The target was an acyl carrier protein from Pseudoalteromonas: MKNKQIIKELILIQNPSVDLSNEADFSSSFAELGLDSIDVMTIVLKIKRELGIDINDEQLSKLGTVSELIEFLDNK

The starting binder was a nanobody, numbered sequentially along its chain: DVQLVESGGGLVQPGGSLRLSCAASESISSVEYMAWYRQGPGEQRELVAVIPSSGTAFYADSVKGRFTISRDNAKNMVYLLMSNLRPEDTAVYYCNRLDSSPWGQGTQVTVSS

Backbone model:
Amino acid sequence: MKNKQIIKELILIQNPSVDLSNEADFSSSFAELGLDSIDVMTIVLKIKRELGIDINDEQLSKLGTVSELIEFLDNK
Amino acid sequence: DVQLVESGGGLVQPGGSLRLSCAASESISSVEYMAWYRQGPGEQRELVAVIPSSGTAFYADSVKGRFTISRDNAKNMVYLLMSNLRPEDTAVYYCNRLDSSPWGQGTQVTVSS
């Protein structure tokens, strides 16, 4: 995954308490990781700023895990 | 640059309600996310509500169930309906696009008995 490291960094900047040390954590929901709706929206903003990739609301509704987000970004 | 003018703030007692308005100088109809932020005394500005161009609004946990964000693209307006206000909601409130732009002057909300 090309964007795995940068996305992991963005998440940990947003909430340093998030645990992404195991591969299974990338398949947990954002809520299970401790990221609320505003945290996720802030990460979406940073993705636009850092990678130039827009994620609209319809697309975002289909991205429930960190792995799904990374895969979406890798296919751009 | 888009200019944003916030209004509707004021002094209100705990449990009260206010409706904030935000007038944009340019069309917001193509802007996917509009947002309200707030900044309390000595605090950093924080994101409190986001409204996409279509779909469900997002809220910080501290305001969920009490605040409602809405937008009227035809009038270039964004609103924040605040109910059951608490002293900790005291702040200057700003609207903006989610992805950045110059900040407006904000509108002061003070919740005090």

All structures and changes in binding reported here were predicted by computation, and none was measured.

The first design modeled was V50T with G55Y, both in the binder's CDR2, and it appeared to impair predicted binding. These mutations added a hydroxyl at one position and a large ring at the other. Neither this design nor the starting one had a reliable bound structure, so contacts could not explain the difference.

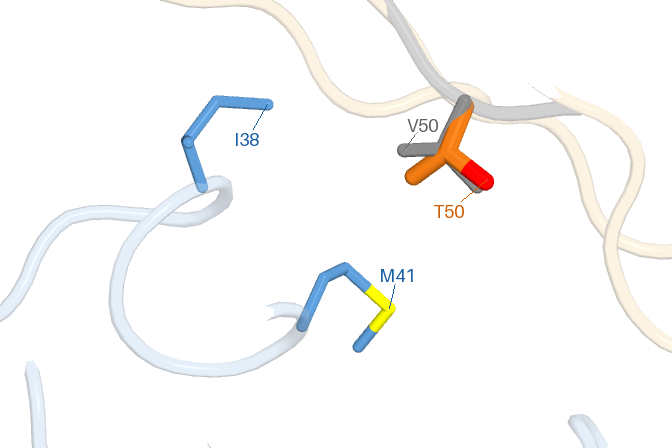
Binder mutation V50T near target I38 and M41, with the old side chain gray, the new one orange and target residues blue. Here and below, any dashes link polar atoms that lie close in one sampled model; the text follows the consensus of the predictions, so the two can differ.

Under P52R and T56S, also in CDR2, the predicted affinity moved upward, and a well-defined complex emerged. Binder R52 formed a salt bridge with target D57, hydrogen-bonded to the backbone of target I55, and lay against target M41, N56 and D57. Binder S56 also hydrogen-bonded to that aspartate. A positive charge and a small hydroxyl are natural partners for a carboxylate, although their contributions were not separated. This design became the parent sequence.

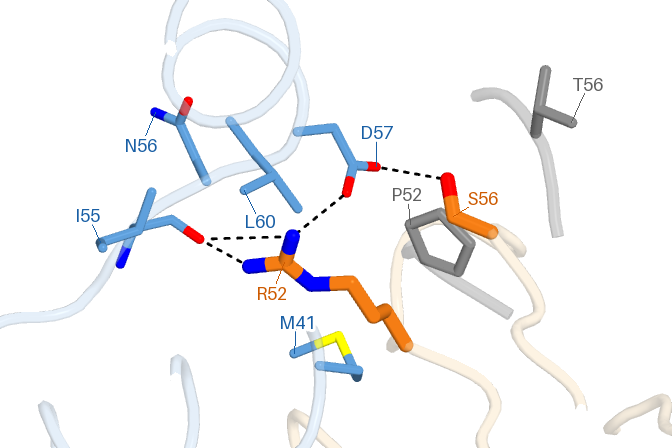
P52R and T56S with target M41, I55, N56 and D57.

Consider next R52P with the CDR3 mutation D99F, which greatly worsened modeled binding. Proline could supply neither the salt bridge nor the hydrogen bond of arginine, while binder D99 had only grazed target R49. No dependable complex remained. Losing the arginine was a plausible cause, but the new phenylalanine may have contributed.

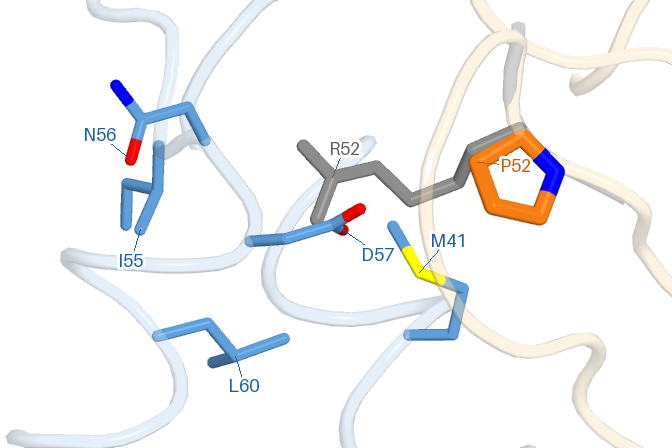
R52P overlaid on the parent complex, near target M41, I55 and D57.

The next design paired Y59R in CDR2 with L98R in CDR3, and it appeared to impair predicted binding severely. Binder Y59 had hydrogen-bonded through its backbone to target S37. Binder L98 had rested on target L45, with a backbone hydrogen bond to target R49. An arginine at 98 would bring charge to a hydrophobic contact beside another positive residue, which may explain why the binder no longer had a clear placement.

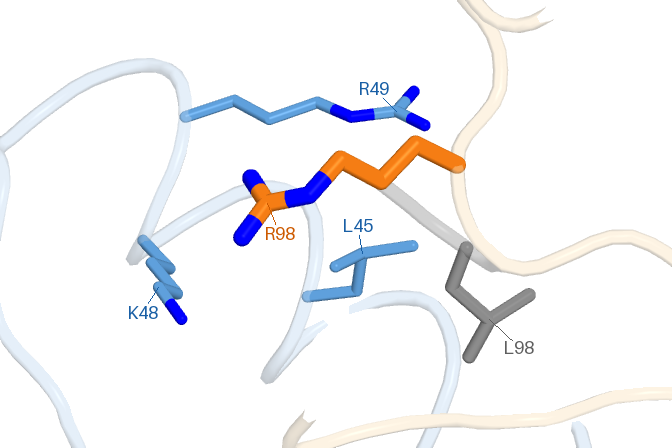
L98R overlaid on the parent complex, near target L45, K48 and R49.

With V50D and F58L in CDR2, the computed affinity fell sharply and the binding mode became uncertain. Binder V50 had contacted target I38 and M41, while binder F58 had covered target S37, M41 and L60. Burying a carboxylate against such largely nonpolar groups is costly, and leucine lacks the broad face of a ring, so either mutation could have been responsible.

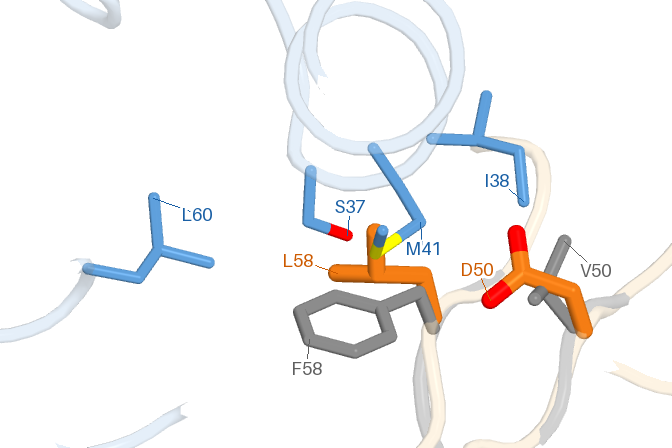
V50D and F58L overlaid on the parent complex, near target S37, I38, M41 and L60.

Consider Y33R in CDR1 with L98F, a pair that made predicted binding much worse. Binder Y33 had lain against target M41 and L45, sharing the latter with binder L98. Arginine probably suited this hydrophobic helix surface poorly, and phenylalanine changed the shape of the neighboring contact. The design yielded no trustworthy complex.

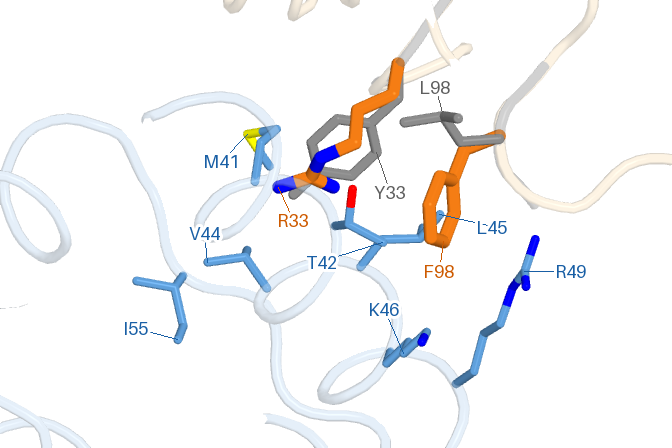
Y33R and L98F overlaid on the parent complex, near target M41, L45 and R49.

Modeled next were F58V and L98W, which appeared to weaken binding. Valine shortened the side chain that had reached target M41 and L60, while tryptophan enlarged the one on target L45. Both were hydrophobic, yet the complex was no longer well defined, suggesting that shape mattered at one or both positions.

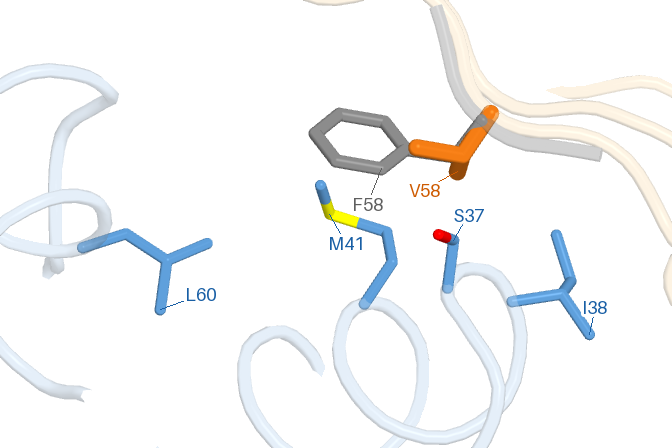
F58V with target S37, I38, M41 and L60.

Under the milder pair F58M and L98I, the predicted affinity also moved downward, again without a reliable structure. Methionine replaced a rigid ring with a flexible chain, and isoleucine moved the branch of leucine closer to the backbone. Keeping nonpolar character was apparently insufficient to preserve the fit around target M41 and L45.

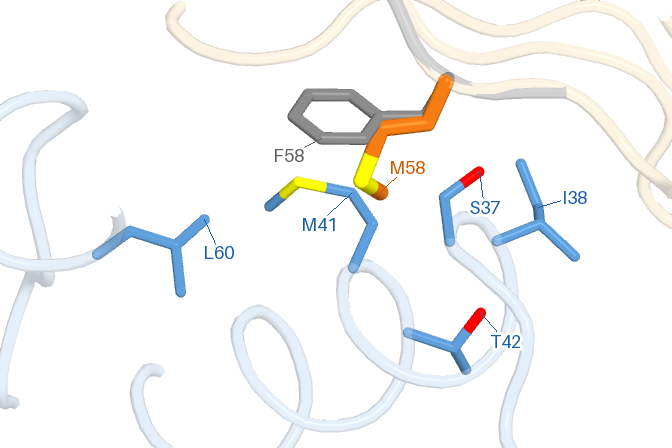
F58M overlaid on the parent complex, near target S37, M41 and L60.

Consider S54I with F58N, both in CDR2, which markedly worsened computed binding and left the binder's position unresolved. Binder S54 had hydrogen-bonded to target D57, which an isoleucine side chain cannot do. Asparagine put a small polar amide where the ring had met target M41 and L60. Each substitution thus seemed ill matched to its surroundings.

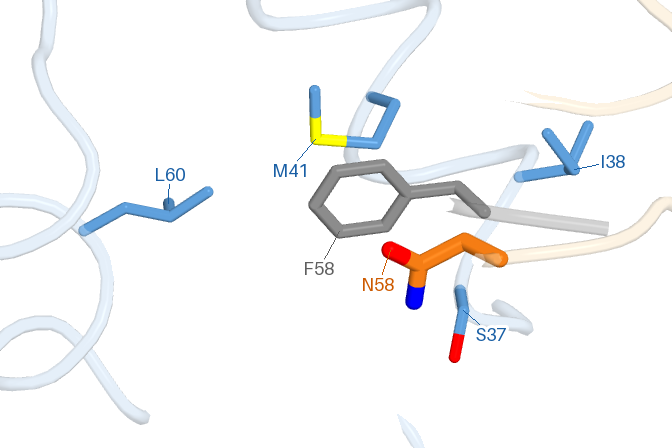
F58N with target S37, I38, M41 and L60.

R52D was then modeled alone, and it appeared to impair binding, with no convincing complex. Aspartate was too short to reproduce the contacts of arginine and placed a negative charge where the salt bridge to target D57 had been. This single mutation supported a specific role for binder R52.

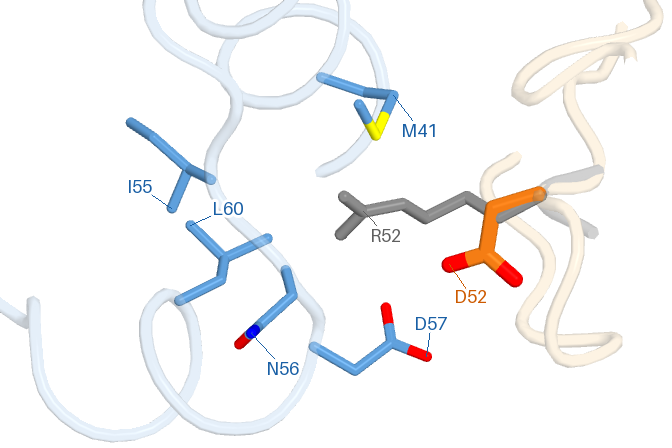
R52D overlaid on the parent complex, near target M41, I55, N56 and D57.

Under S54D alone, the predicted affinity dropped steeply and the bound arrangement became uncertain. A hydroxyl that had hydrogen-bonded to target D57 was exchanged for a carboxylate likely to repel it. Together with the preceding design, this suggested that the site tolerated nearby negative charge poorly.

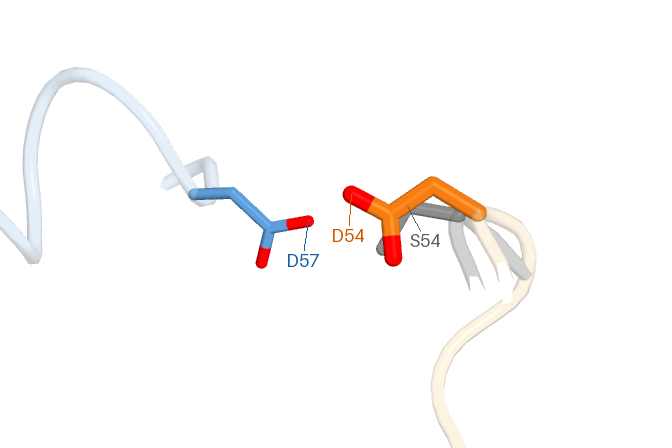
S54D overlaid on the parent complex, beside target D57.

Consider E32K in CDR1 with S56A, which worsened modeled binding considerably. Binder E32 had only brushed target K48, but a lysine there would set like charges close together. Alanine removed the hydroxyl through which binder S56 had bonded to target D57. Either change might account for the lack of a well-defined complex.

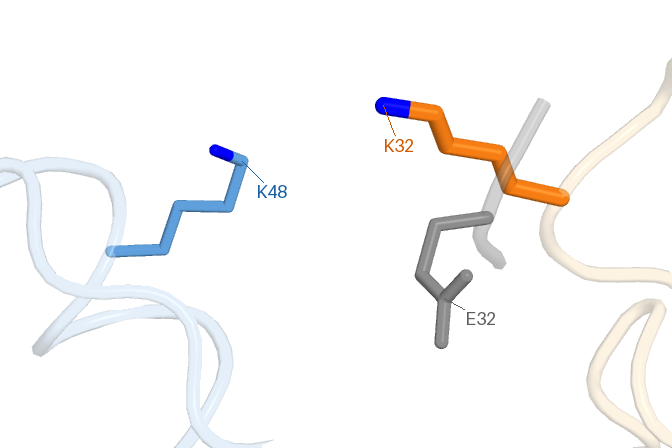
E32K beside target K48.

The next mutation modeled was F58Y, and it appeared to enhance binding. Tyrosine kept the ring's contacts with target S37, M41 and L60 and added a hydrogen bond to target D57. Because this was the only mutation, the gain could be assigned to it, most likely through the added hydroxyl. The design became the new parent sequence.

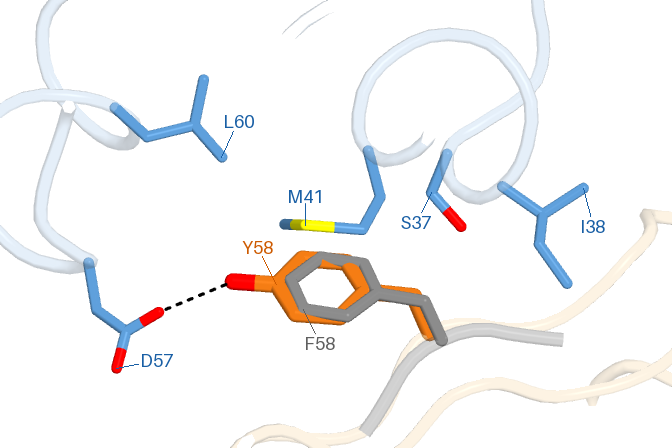
F58Y with target S37, M41, D57 and L60.

With S56T and Y58W, the computed affinity moved far downward, and no reliable structure was obtained. Both original binder residues had hydrogen-bonded to target D57. Threonine retained a hydroxyl but added a methyl group, while tryptophan was bulkier and lacked the phenolic hydroxyl. Crowding or altered bonding geometry around the aspartate was a reasonable explanation.

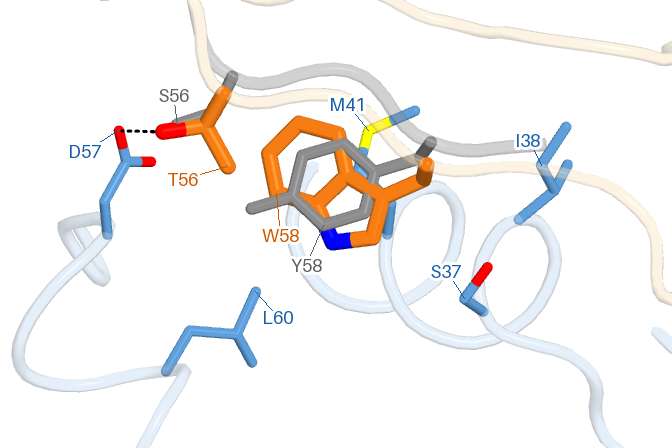
S56T and Y58W with target S37, M41, D57 and L60.

Consider Y33F with Y59A, which greatly improved predicted binding. Binder F33 stayed on target L45 but no longer contacted target M41. Binder A59 kept the backbone hydrogen bond to target S37, an interaction that needed no ring. Elsewhere, binder D99 gained a backbone hydrogen bond to target R49. Removing a hydroxyl beside a nonpolar surface may have helped, but the contacts did not fully explain so large a gain, and neither mutation was tested alone. Both were carried into the parent sequence.

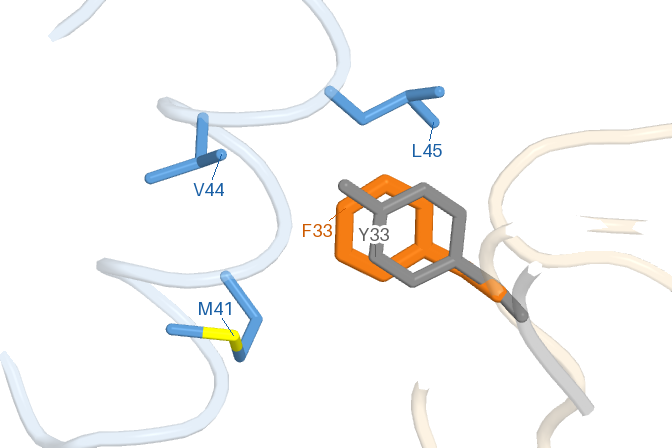
Y33F with target M41, V44 and L45.

Modeled next were E32S and the CDR3 mutation S101E, which appeared to impair binding substantially. Neither position had touched the target consistently in the parent. S32 now grazed target K48 and D54, while E101 made no lasting contact. Binder V50 lost its contact with target M41, and binder D99 its packing against target R49. In exchange, binder R52 reached target N56, and the backbone of binder L98 bonded to target R49. The effect seemed indirect, and these shifts did not readily explain its size.

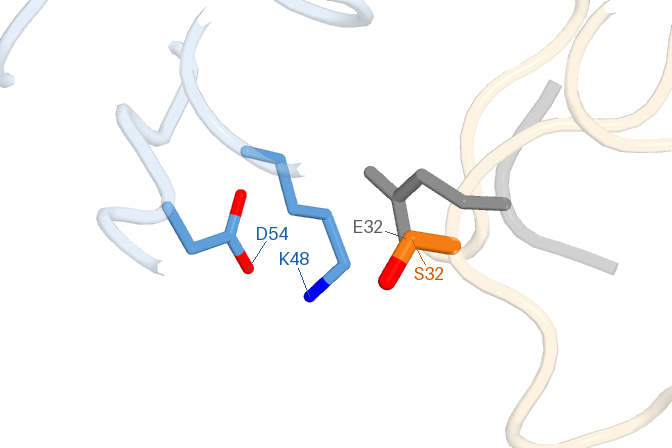
E32S with target K48 and D54.

Under R52K and Y58S, the predicted affinity declined sharply, leaving no clear binding mode. Lysine preserved the charge but lacked the branched guanidinium group with which arginine could engage both target D57 and the backbone of target I55. Serine preserved a hydroxyl but lacked the ring that had covered target S37 and M41. Retaining charge and hydroxyl without their reach and geometry was apparently not enough.

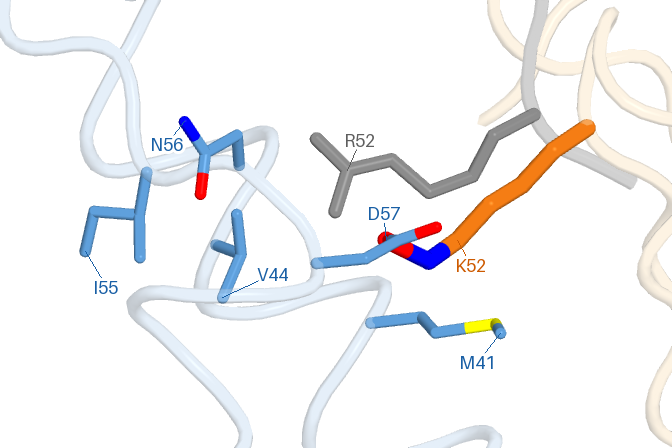
R52K with target M41, I55, N56 and D57.

Consider S56R with Y58H, which made computed binding much worse. Binder R56 lay against target D57 but formed neither a salt bridge nor the hydrogen bond that serine had made. Binder H58 still contacted target S37 and M41 but also lost its bond to the aspartate. Binder F33 gained contact with target M41, which apparently did not offset the two missing hydrogen bonds.

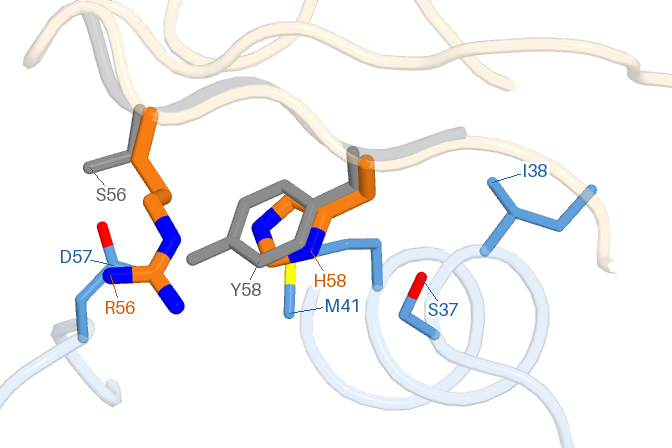
S56R and Y58H with target S37, M41 and D57.

The best design overall carried Y33F, P52R, T56S, F58Y and Y59A. It had a well-defined modeled interface and was predicted to bind far better than the starting nanobody.

Its sequence was: DVQLVESGGGLVQPGGSLRLSCAASESISSVEFMAWYRQGPGEQRELVAVIRSSGSAYAADSVKGRFTISRDNAKNMVYLLMSNLRPEDTAVYYCNRLDSSPWGQGTQVTVSS

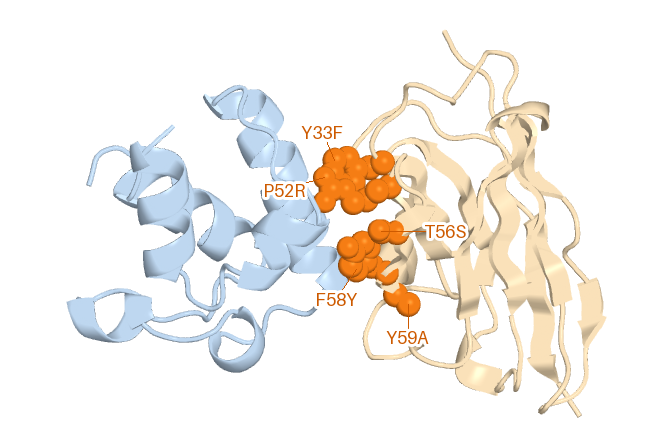
The final complex, with the target pale blue, the binder pale orange and side chains that differ from the start as orange spheres.

The predictions favored a binder that surrounded target D57 with a positive charge and well-placed hydrogen-bond donors: arginine at 52, serines at 54 and 56, and tyrosine at 58. They also favored nonpolar cover for the target's helical face, with binder L47, V50 and A60 on target I38, binder V50 and the Y58 ring on target M41, and binder F33 and L98 on target L45. At the margins, binder D99 formed a salt bridge with target R49, and the backbones of binder A59 and D61 bonded to target S37 and D36, respectively, although the latter pair brought like charges together. Alanine sufficed at binder position 59.

The clearest thing to avoid, according to the predictions, was negative charge at binder position 52 or 54. Paired mutations also argued, less directly, against charged residues on the hydrophobic patch, against replacing S56 or L98, and against anything tried at 58 other than tyrosine or phenylalanine, with tyrosine preferred.